Substitutions in a nanobody designed against a tautomerase family protein

The target was a tautomerase family protein from Micrococcales.

Target sequence: MPHIRVDLHESHRPRMAEISSALHASLVEGLVMPDDDLFQIFTLHAEGELVFSPTFPEAERDDIIYIQVLASHGYTPELKQQMYAAMVKNMAAIGIRQDTLLVSIVEIDGANNWHSPAKPVAA

Starting nanobody, numbered sequentially along its chain: QVQLVETGGGLVQAGGSLRLSCAASGNTDGLFAMGWYRQAPGKQRELVAAINFQGNTSYADSVQGRFTISRDNAKNAVYLQMNSLTPEDTAVYFCNAALYDPESGFRLIHYWGQGTQVTVSS

Backbone model:
Amino acid sequence: MPHIRVDLHESHRPRMAEISSALHASLVEGLVMPDDDLFQIFTLHAEGELVFSPTFPEAERDDIIYIQVLASHGYTPELKQQMYAAMVKNMAAIGIRQDTLLVSIVEIDGANNWHSPAKPVAA
Amino acid sequence: QVQLVETGGGLVQAGGSLRLSCAASGNTDGLFAMGWYRQAPGKQRELVAAINFQGNTSYADSVQGRFTISRDNAKNAVYLQMNSLTPEDTAVYFCNAALYDPESGFRLIHYWGQGTQVTVSS
Repeated sequence: MPHIRVDLHESHRPRMAEISSALHASLVEGLVMPDDDLFQIFTLHAEGELVFSPTFPEAERDDIIYIQVLASHGYTPELKQQMYAAMVKNMAAIGIRQDTLLVSIVEIDGANNWHSPAKPVAA
Repeated sequence: QVQLVETGGGLVQAGGSLRLSCAASGNTDGLFAMGWYRQAPGKQRELVAAINFQGNTSYADSVQGRFTISRDNAKNAVYLQMNSLTPEDTAVYFCNAALYDPESGFRLIHYWGQGTQVTVSS
């Protein structure tokens, strides 16, 4: 059960559903996630709260989207590369340029990644 | 312990087709996904295709539209139909299975086949 933390400018608020869908499709296509394994946190920022280089290393960006994928260890480098490629493709399809994306995978130990086991059993 | 056996490799002319098969045996509890990776001499290993327990798939761009991955859950088997082959598809193809670690819950453990050679002549 990976989850995504996304920090982006508040101007994206009207299109959050599209961004959510594009990012989820990227985890499905890249990391082979199940369709219903969907966990995302969006934090919208006011002007000046996201600091970035307009040009480094070879960009012409006037915006940034910081994407952190928190995932258990064990995804292969090749699947991770597929996810990055899928994010570029799927975000471009909704008008978000590849040079505005900064993506990191934060790998966590399975022992440090707990979720609710199952819905309660009726007595 | 999971053991993977690949079959179906060989020599084929450009434009031809091959079908790879891989069956998983042993304790397959927690099987998350199966797939194919390939490595040509002097090149980095790359993903070819993967499929999860729901049938969601991932394909490398270089094979999209030409290769189709499928699965048989009853046999814990995965198949790769490879059409319109080119010499650039020449590589050793490795079957992979990713399983959830039963003790840690969400960590993936990978098992790899021995590899099967695919050679595409011009």

All structures and binding effects here are model predictions, and experiments might show something different.

In the first round, Phe32Met and Asn56Arg left the nanobody a much weaker predicted binder. Met32 still packed on target Pro34, and Arg56 turned a hydrogen bond with target Asp35 into a salt bridge. However, binder Leu47 lost target Leu79 and Gln82, and binder Ser58 lost its hydrogen bond to the target Glu29 backbone. The new charge pair may have come at the cost of the surrounding fit.

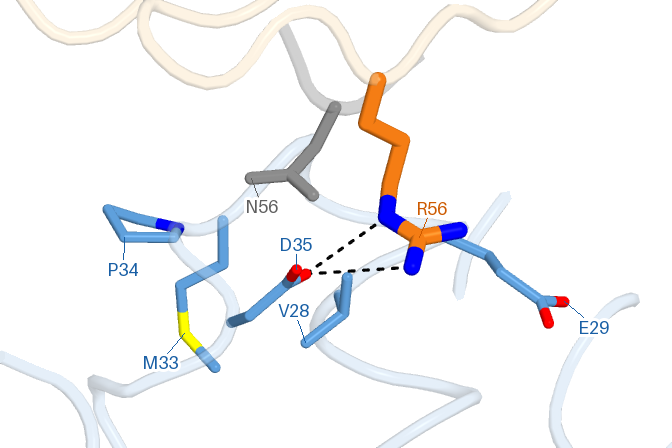
Asn56Arg near target Val28 and Asp35, with the old side chain gray, the new one orange and target residues blue. In every panel, a dashed line is a polar contact in that particular model; the text counts only contacts that most of the models share.

Owing to Phe53Ser, Asn56Tyr and Ser58Pro, the modelled complex weakened sharply. No reliable pose emerged, so only the old contacts offered clues. Phe53 had packed on target Pro34, Asn56 had hydrogen-bonded to target Asp35, and Ser58 to target Glu29 and Gln82. Serine offers little packing surface, and proline cannot donate a hydrogen bond.

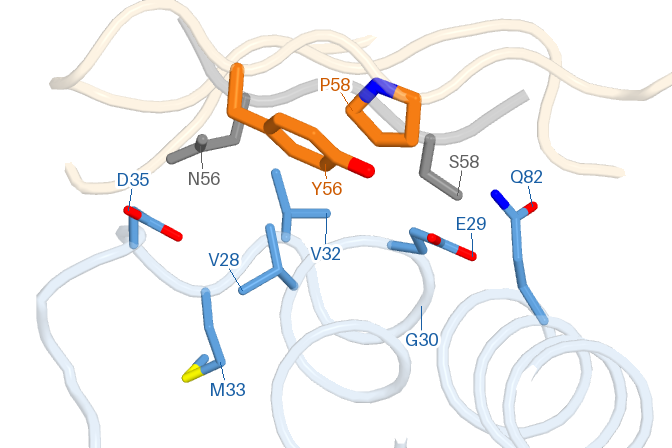
Asn56Tyr and Ser58Pro near target Glu29, Asp35 and Gln82.

The Ile51Pro and Asn56Glu variant seemed, by prediction, to bind far less strongly than the starting design. Its placement was uncertain. Ile51 had only grazed target Val32, but proline could have distorted the binder's strand, while Glu56 would have brought a negative charge toward target Asp35.

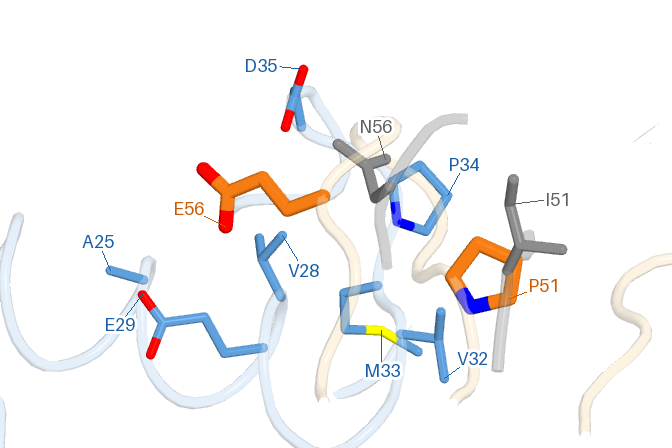
Asn56Glu and Ile51Pro, laid onto the earlier pose, near target Val28, Val32 and Asp35.

With Tyr100Trp and Ser104Thr, affinity was estimated to be higher than that of the starting design. Tyr100 had made no steady contact, whereas the larger Trp100 ring packed on target Ser72. Thr104 gave up serine's contact with target Gly110, making tryptophan the likelier contributor, though neither was tested alone. This variant became the best design so far.

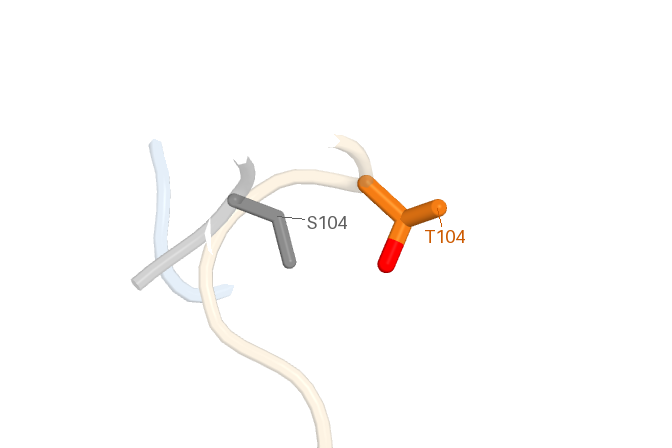
Ser104Thr, with the old binder laid onto the new pose and no target residue close enough to draw.

Under Ala33Ile, Phe53Tyr and Ser58Thr, the computed affinity moved upward. Ile33 packed on target Val32, which alanine had hardly reached. Thr58, with its extra methyl group, did so too, while keeping the hydrogen bonds to target Glu29 and Gln82. Tyr53 stayed on target Pro34, and binder Phe32 and Asn52 gained contacts with target Met33. Fuller packing around the exposed valine plausibly helped, and all three substitutions were carried forward.

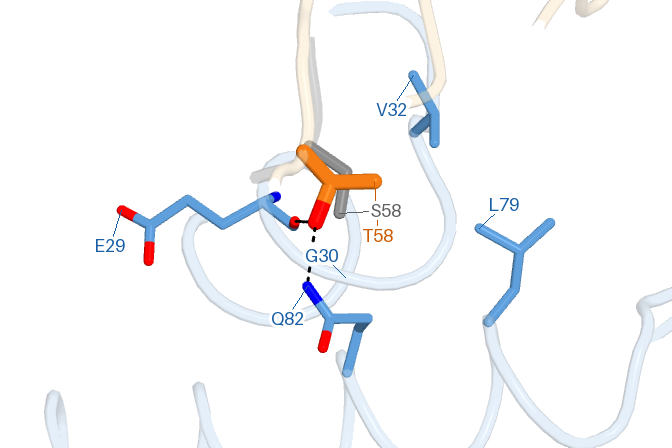
Ser58Thr near target Glu29, Val32 and Gln82.

Tyr53Trp, Thr104Ser and Arg107Glu made the nanobody a stronger predicted binder. Trp53 kept a ring on target Pro34, where binder Trp100 now also packed, having left target Ser72. The restored Ser104 only brushed target Gly110. Arg107 had formed a salt bridge with target Asp109; Glu107 instead packed on target His73 and Gly110 and hydrogen-bonded to the Gly110 backbone. These gains may have outweighed its like charge beside Asp109. This variant became the best design so far.

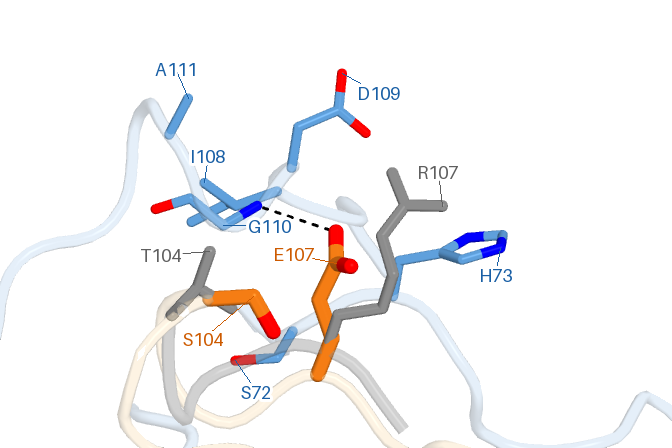
Arg107Glu and Thr104Ser near target His73, Asp109 and Gly110.

Owing to Trp100Arg, Ser104Thr and Glu107Arg, the modelled complex weakened. Arg107 recovered the salt bridge with target Asp109 but lacked glutamate's bond to the target Gly110 backbone. Arg100 only skimmed target Pro34, and Thr104 stayed peripheral. The charge pair apparently could not repay what was lost.

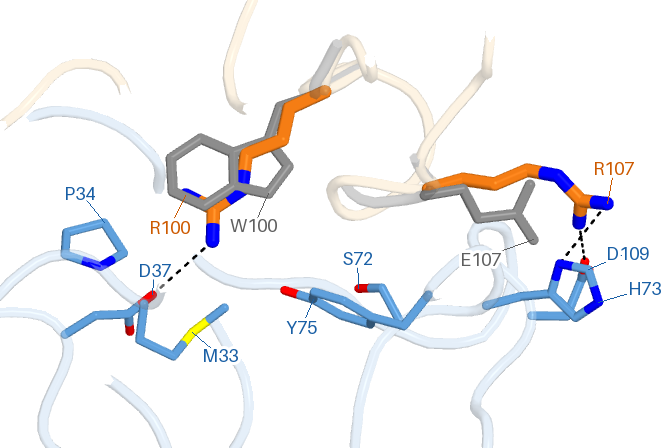
Glu107Arg and Trp100Arg near target Pro34, His73 and Asp109.

The Phe32Ser, Pro102Glu and Gly105Lys variant appeared, in the model, to bind less strongly than the best design so far. None of the new residues made steady contact. Phe32 had covered target Val32, Met33 and Pro34, a nonpolar stretch that serine is poorly suited to bury. Gly105's backbone bond to target Ser72 passed to binder Phe106, and binder Trp100 left target Pro34.

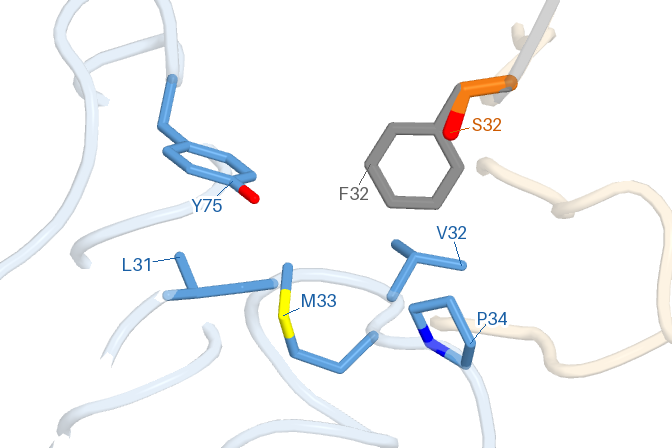
Phe32Ser near target Val32, Met33 and Pro34.

For Phe106Arg with Leu108Ile, affinity was estimated to be lower than that of the best design so far. Arg106 replaced ring packing on target His115 with a hydrogen bond, while Ile108 kept leucine's contacts with target His73, Gly74 and Tyr75. Binder Phe32 and Trp100 both came off target Pro34, suggesting that the cost lay partly away from the substituted sites.

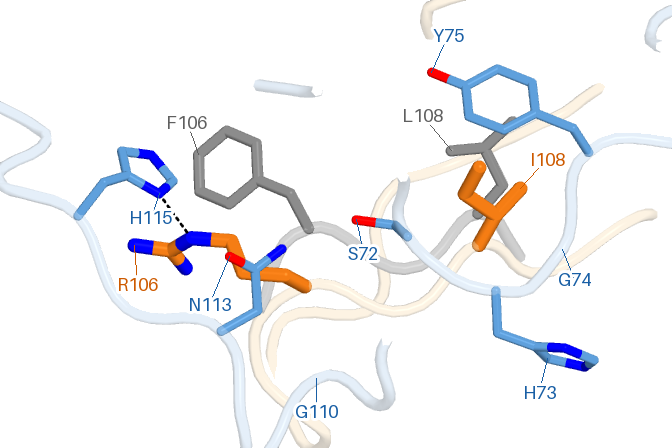
Leu108Ile and Phe106Arg near target His73, Tyr75 and His115.

Under Thr58Tyr and Glu107Gln, the predicted affinity dropped steeply. The model found no dependable pose. Thr58 had fitted against target Glu29, Val32 and Gln82, where a tyrosine ring was probably too large, although removing the charge at binder position 107 may also have mattered.

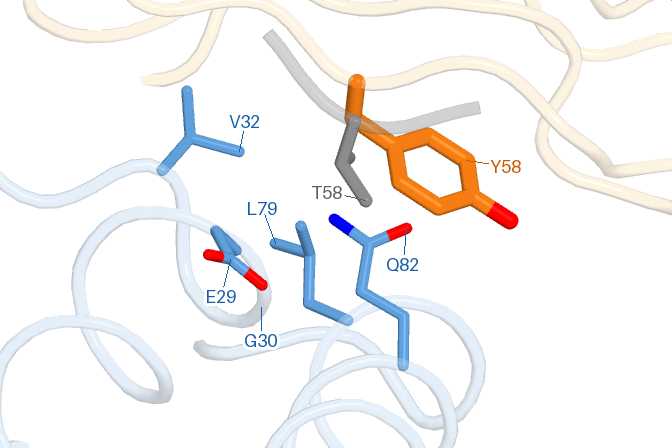
Thr58Tyr near target Glu29, Val32 and Gln82.

Thr58His, Tyr59His and Glu107His left a much weaker predicted binder, with no trustworthy pose. Tyr59 had bonded to target Gln82 through its backbone, which histidine could in principle also do. Losing the side-chain contacts of Thr58 and Glu107 was therefore the more natural explanation.

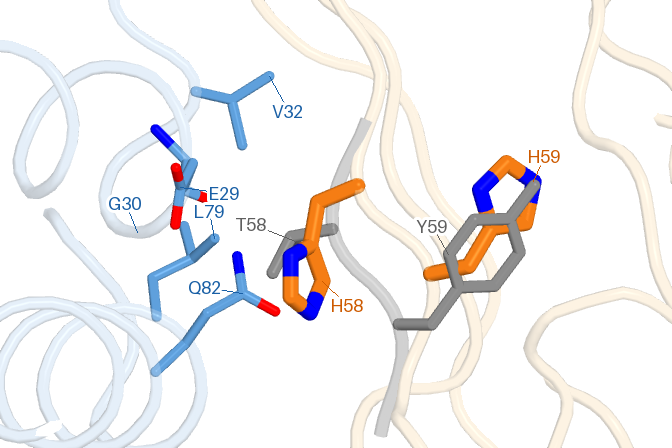
Thr58His and Tyr59His near target Glu29, Val32 and Gln82.

Owing to Thr58Lys, Trp100Phe and Glu107Asn, the computed complex weakened greatly and could not be placed reliably. Lysine lacks threonine's short-reaching hydroxyl, phenylalanine offers target Pro34 a smaller ring, and asparagine might fall short of target Gly110. Their separate effects remained unknown.

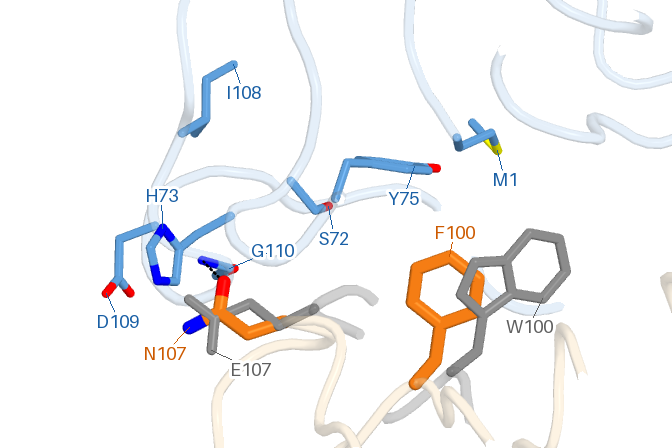
Glu107Asn and Trp100Phe near target Ser72, His73 and Gly110.

The Ser104Asp, Phe106Leu and Glu107Trp variant seemed, by prediction, to bind far less strongly than the best design so far. Asp104 made no steady contact, Leu106 packed on target Gly110 instead of His115, and Trp107 scarcely met target His73 and Asp109. Binder Gly105 also lost its bond to target Ser72, suggesting that the CDR3 loop had shifted once glutamate's hold was gone.

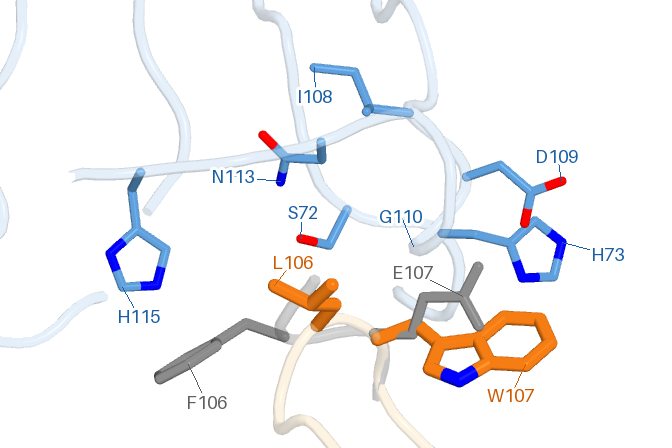
Glu107Trp and Phe106Leu near target His73, Gly110 and His115.

With Asn52Asp and Tyr59Arg, affinity was estimated to be far below that of the best design so far. No convincing pose was found. Asn52 had hydrogen-bonded to the backbone of target Val32 and Met33. Aspartate has nearly the same shape but lacks the amide donor, a plausible cause, though Arg59 could have contributed.

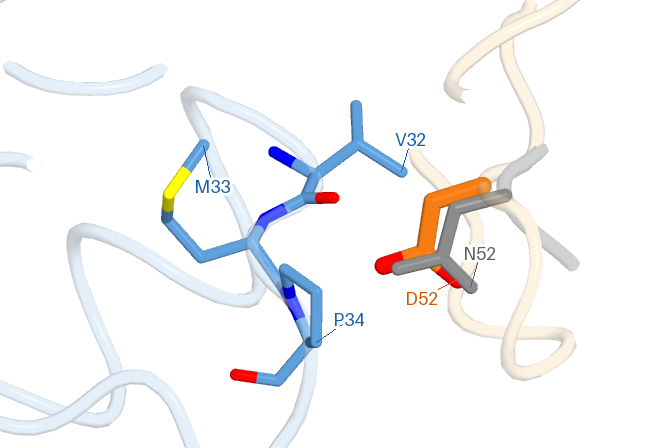
Asn52Asp, laid onto the earlier pose, near target Val32, Met33 and Pro34.

Under Asn56Asp and Leu108Trp, the modelled affinity fell sharply. Asp56 lost asparagine's hydrogen bonds to target Met33 and Asp35, perhaps repelled by the latter. Trp108 reached target Ser72 but gave up leucine's backbone pairing with target His73 and its packing on target Tyr75. New contacts from binder Ile33 and Phe106 evidently did not compensate.

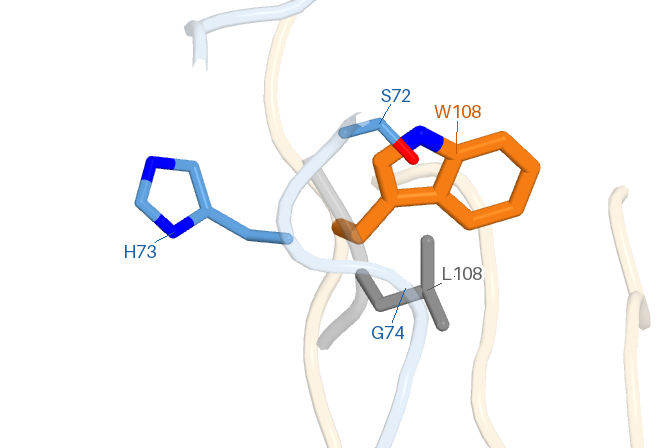
Leu108Trp near target Ser72, His73 and Gly74, with the old binder laid onto the new pose.

Phe32Arg, Thr57Val and Phe106Asp left the nanobody a weaker predicted binder. Arg32 only grazed target Pro34 and Asp37, and Val57 stayed as marginal as threonine. Asp106 kept contact with target His115 and bonded to the target Met1 backbone. Binder Ile33 and Trp100 lost target Val32 and Pro34, respectively, so reduced nonpolar packing was a likely cost.

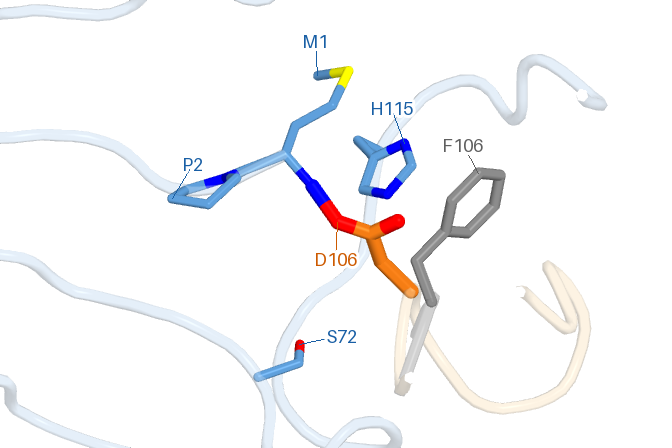
Phe106Asp near target Met1 and His115.

Owing to Phe32Arg, Trp100Tyr and Glu107Tyr, the computed complex weakened greatly. Neither Arg32 nor Tyr100 packed on target Pro34 as its predecessor had. Tyr107 rested on target His73 but lost the bond to target Gly110. Two separate patches thus appeared to have loosened together.

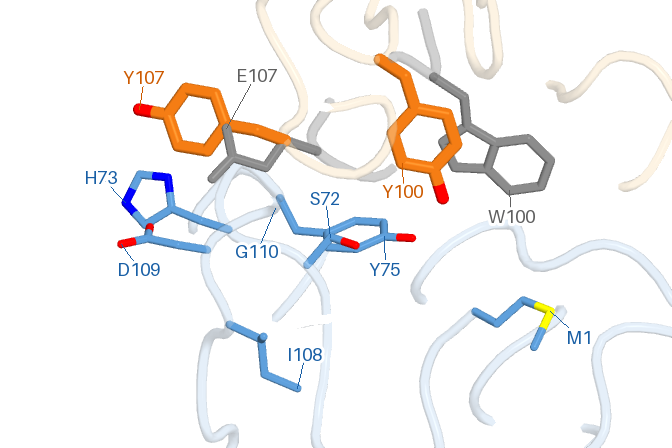
Glu107Tyr and Trp100Tyr near target Ser72, His73 and Gly110.

The Phe32Leu and Glu107Tyr variant appeared, in the model, to bind far less strongly than the best design so far. Leu32, although nonpolar, made no steady contact, hinting that phenylalanine's broad ring mattered. Tyr107 only brushed target His73 and Gly110, and binder Asn56, Trp100 and Gly105 each lost a contact.

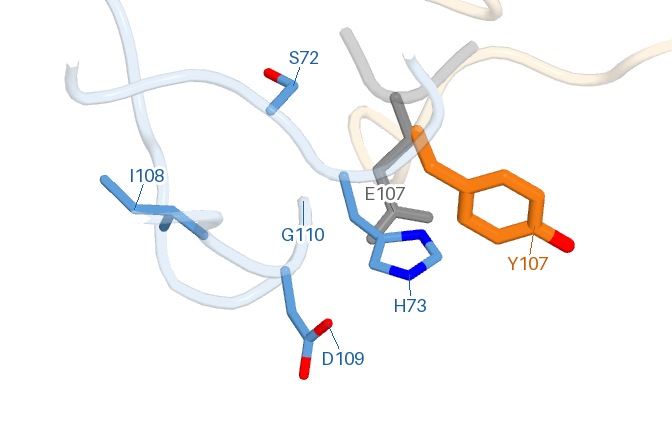
Glu107Tyr near target His73, Asp109 and Gly110.

The best design overall came from the sixth round and carried Ala33Ile, Phe53Trp, Ser58Thr, Tyr100Trp and Arg107Glu. It was predicted to bind far better than the starting nanobody, with a confidently modelled interface.

Final sequence: QVQLVETGGGLVQAGGSLRLSCAASGNTDGLFIMGWYRQAPGKQRELVAAINWQGNTTYADSVQGRFTISRDNAKNAVYLQMNSLTPEDTAVYFCNAALWDPESGFELIHYWGQGTQVTVSS

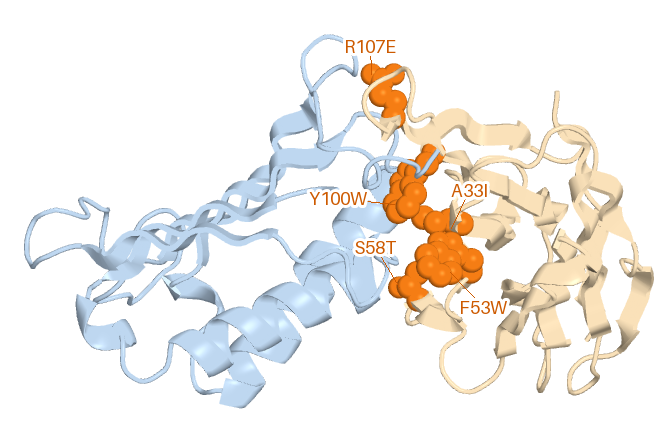
The whole final complex, with the target pale blue, the binder pale orange and side chains that differ from the start as orange spheres.

Because substitutions always came in groups, preferences at single positions are inferences. The predictions favor covering target Val32, Met33 and Pro34 with large nonpolar side chains: binder Phe32, Ile33, Trp53 and Trp100. Beside these, they favor compact hydrogen-bond donors: binder Asn52 and Asn56 facing that loop's backbone and target Asp35, and Thr58 between target Glu29 and Gln82. Along target Ser72 to Tyr75, they favor the backbone bonds of binder Gly105 and Leu108, flanked by Phe106 on target His115 and Glu107 bonded to target Gly110. Binder Tyr37, Arg45 and Leu47 met the target between Thr76 and Gln82 but were never varied.

The predictions disfavor acidic residues at binder positions 52 and 56, bulky residues or proline at 58, and giving up Phe32, Trp100 or Glu107. They also caution against adding a salt bridge at the expense of close packing and backbone hydrogen bonds.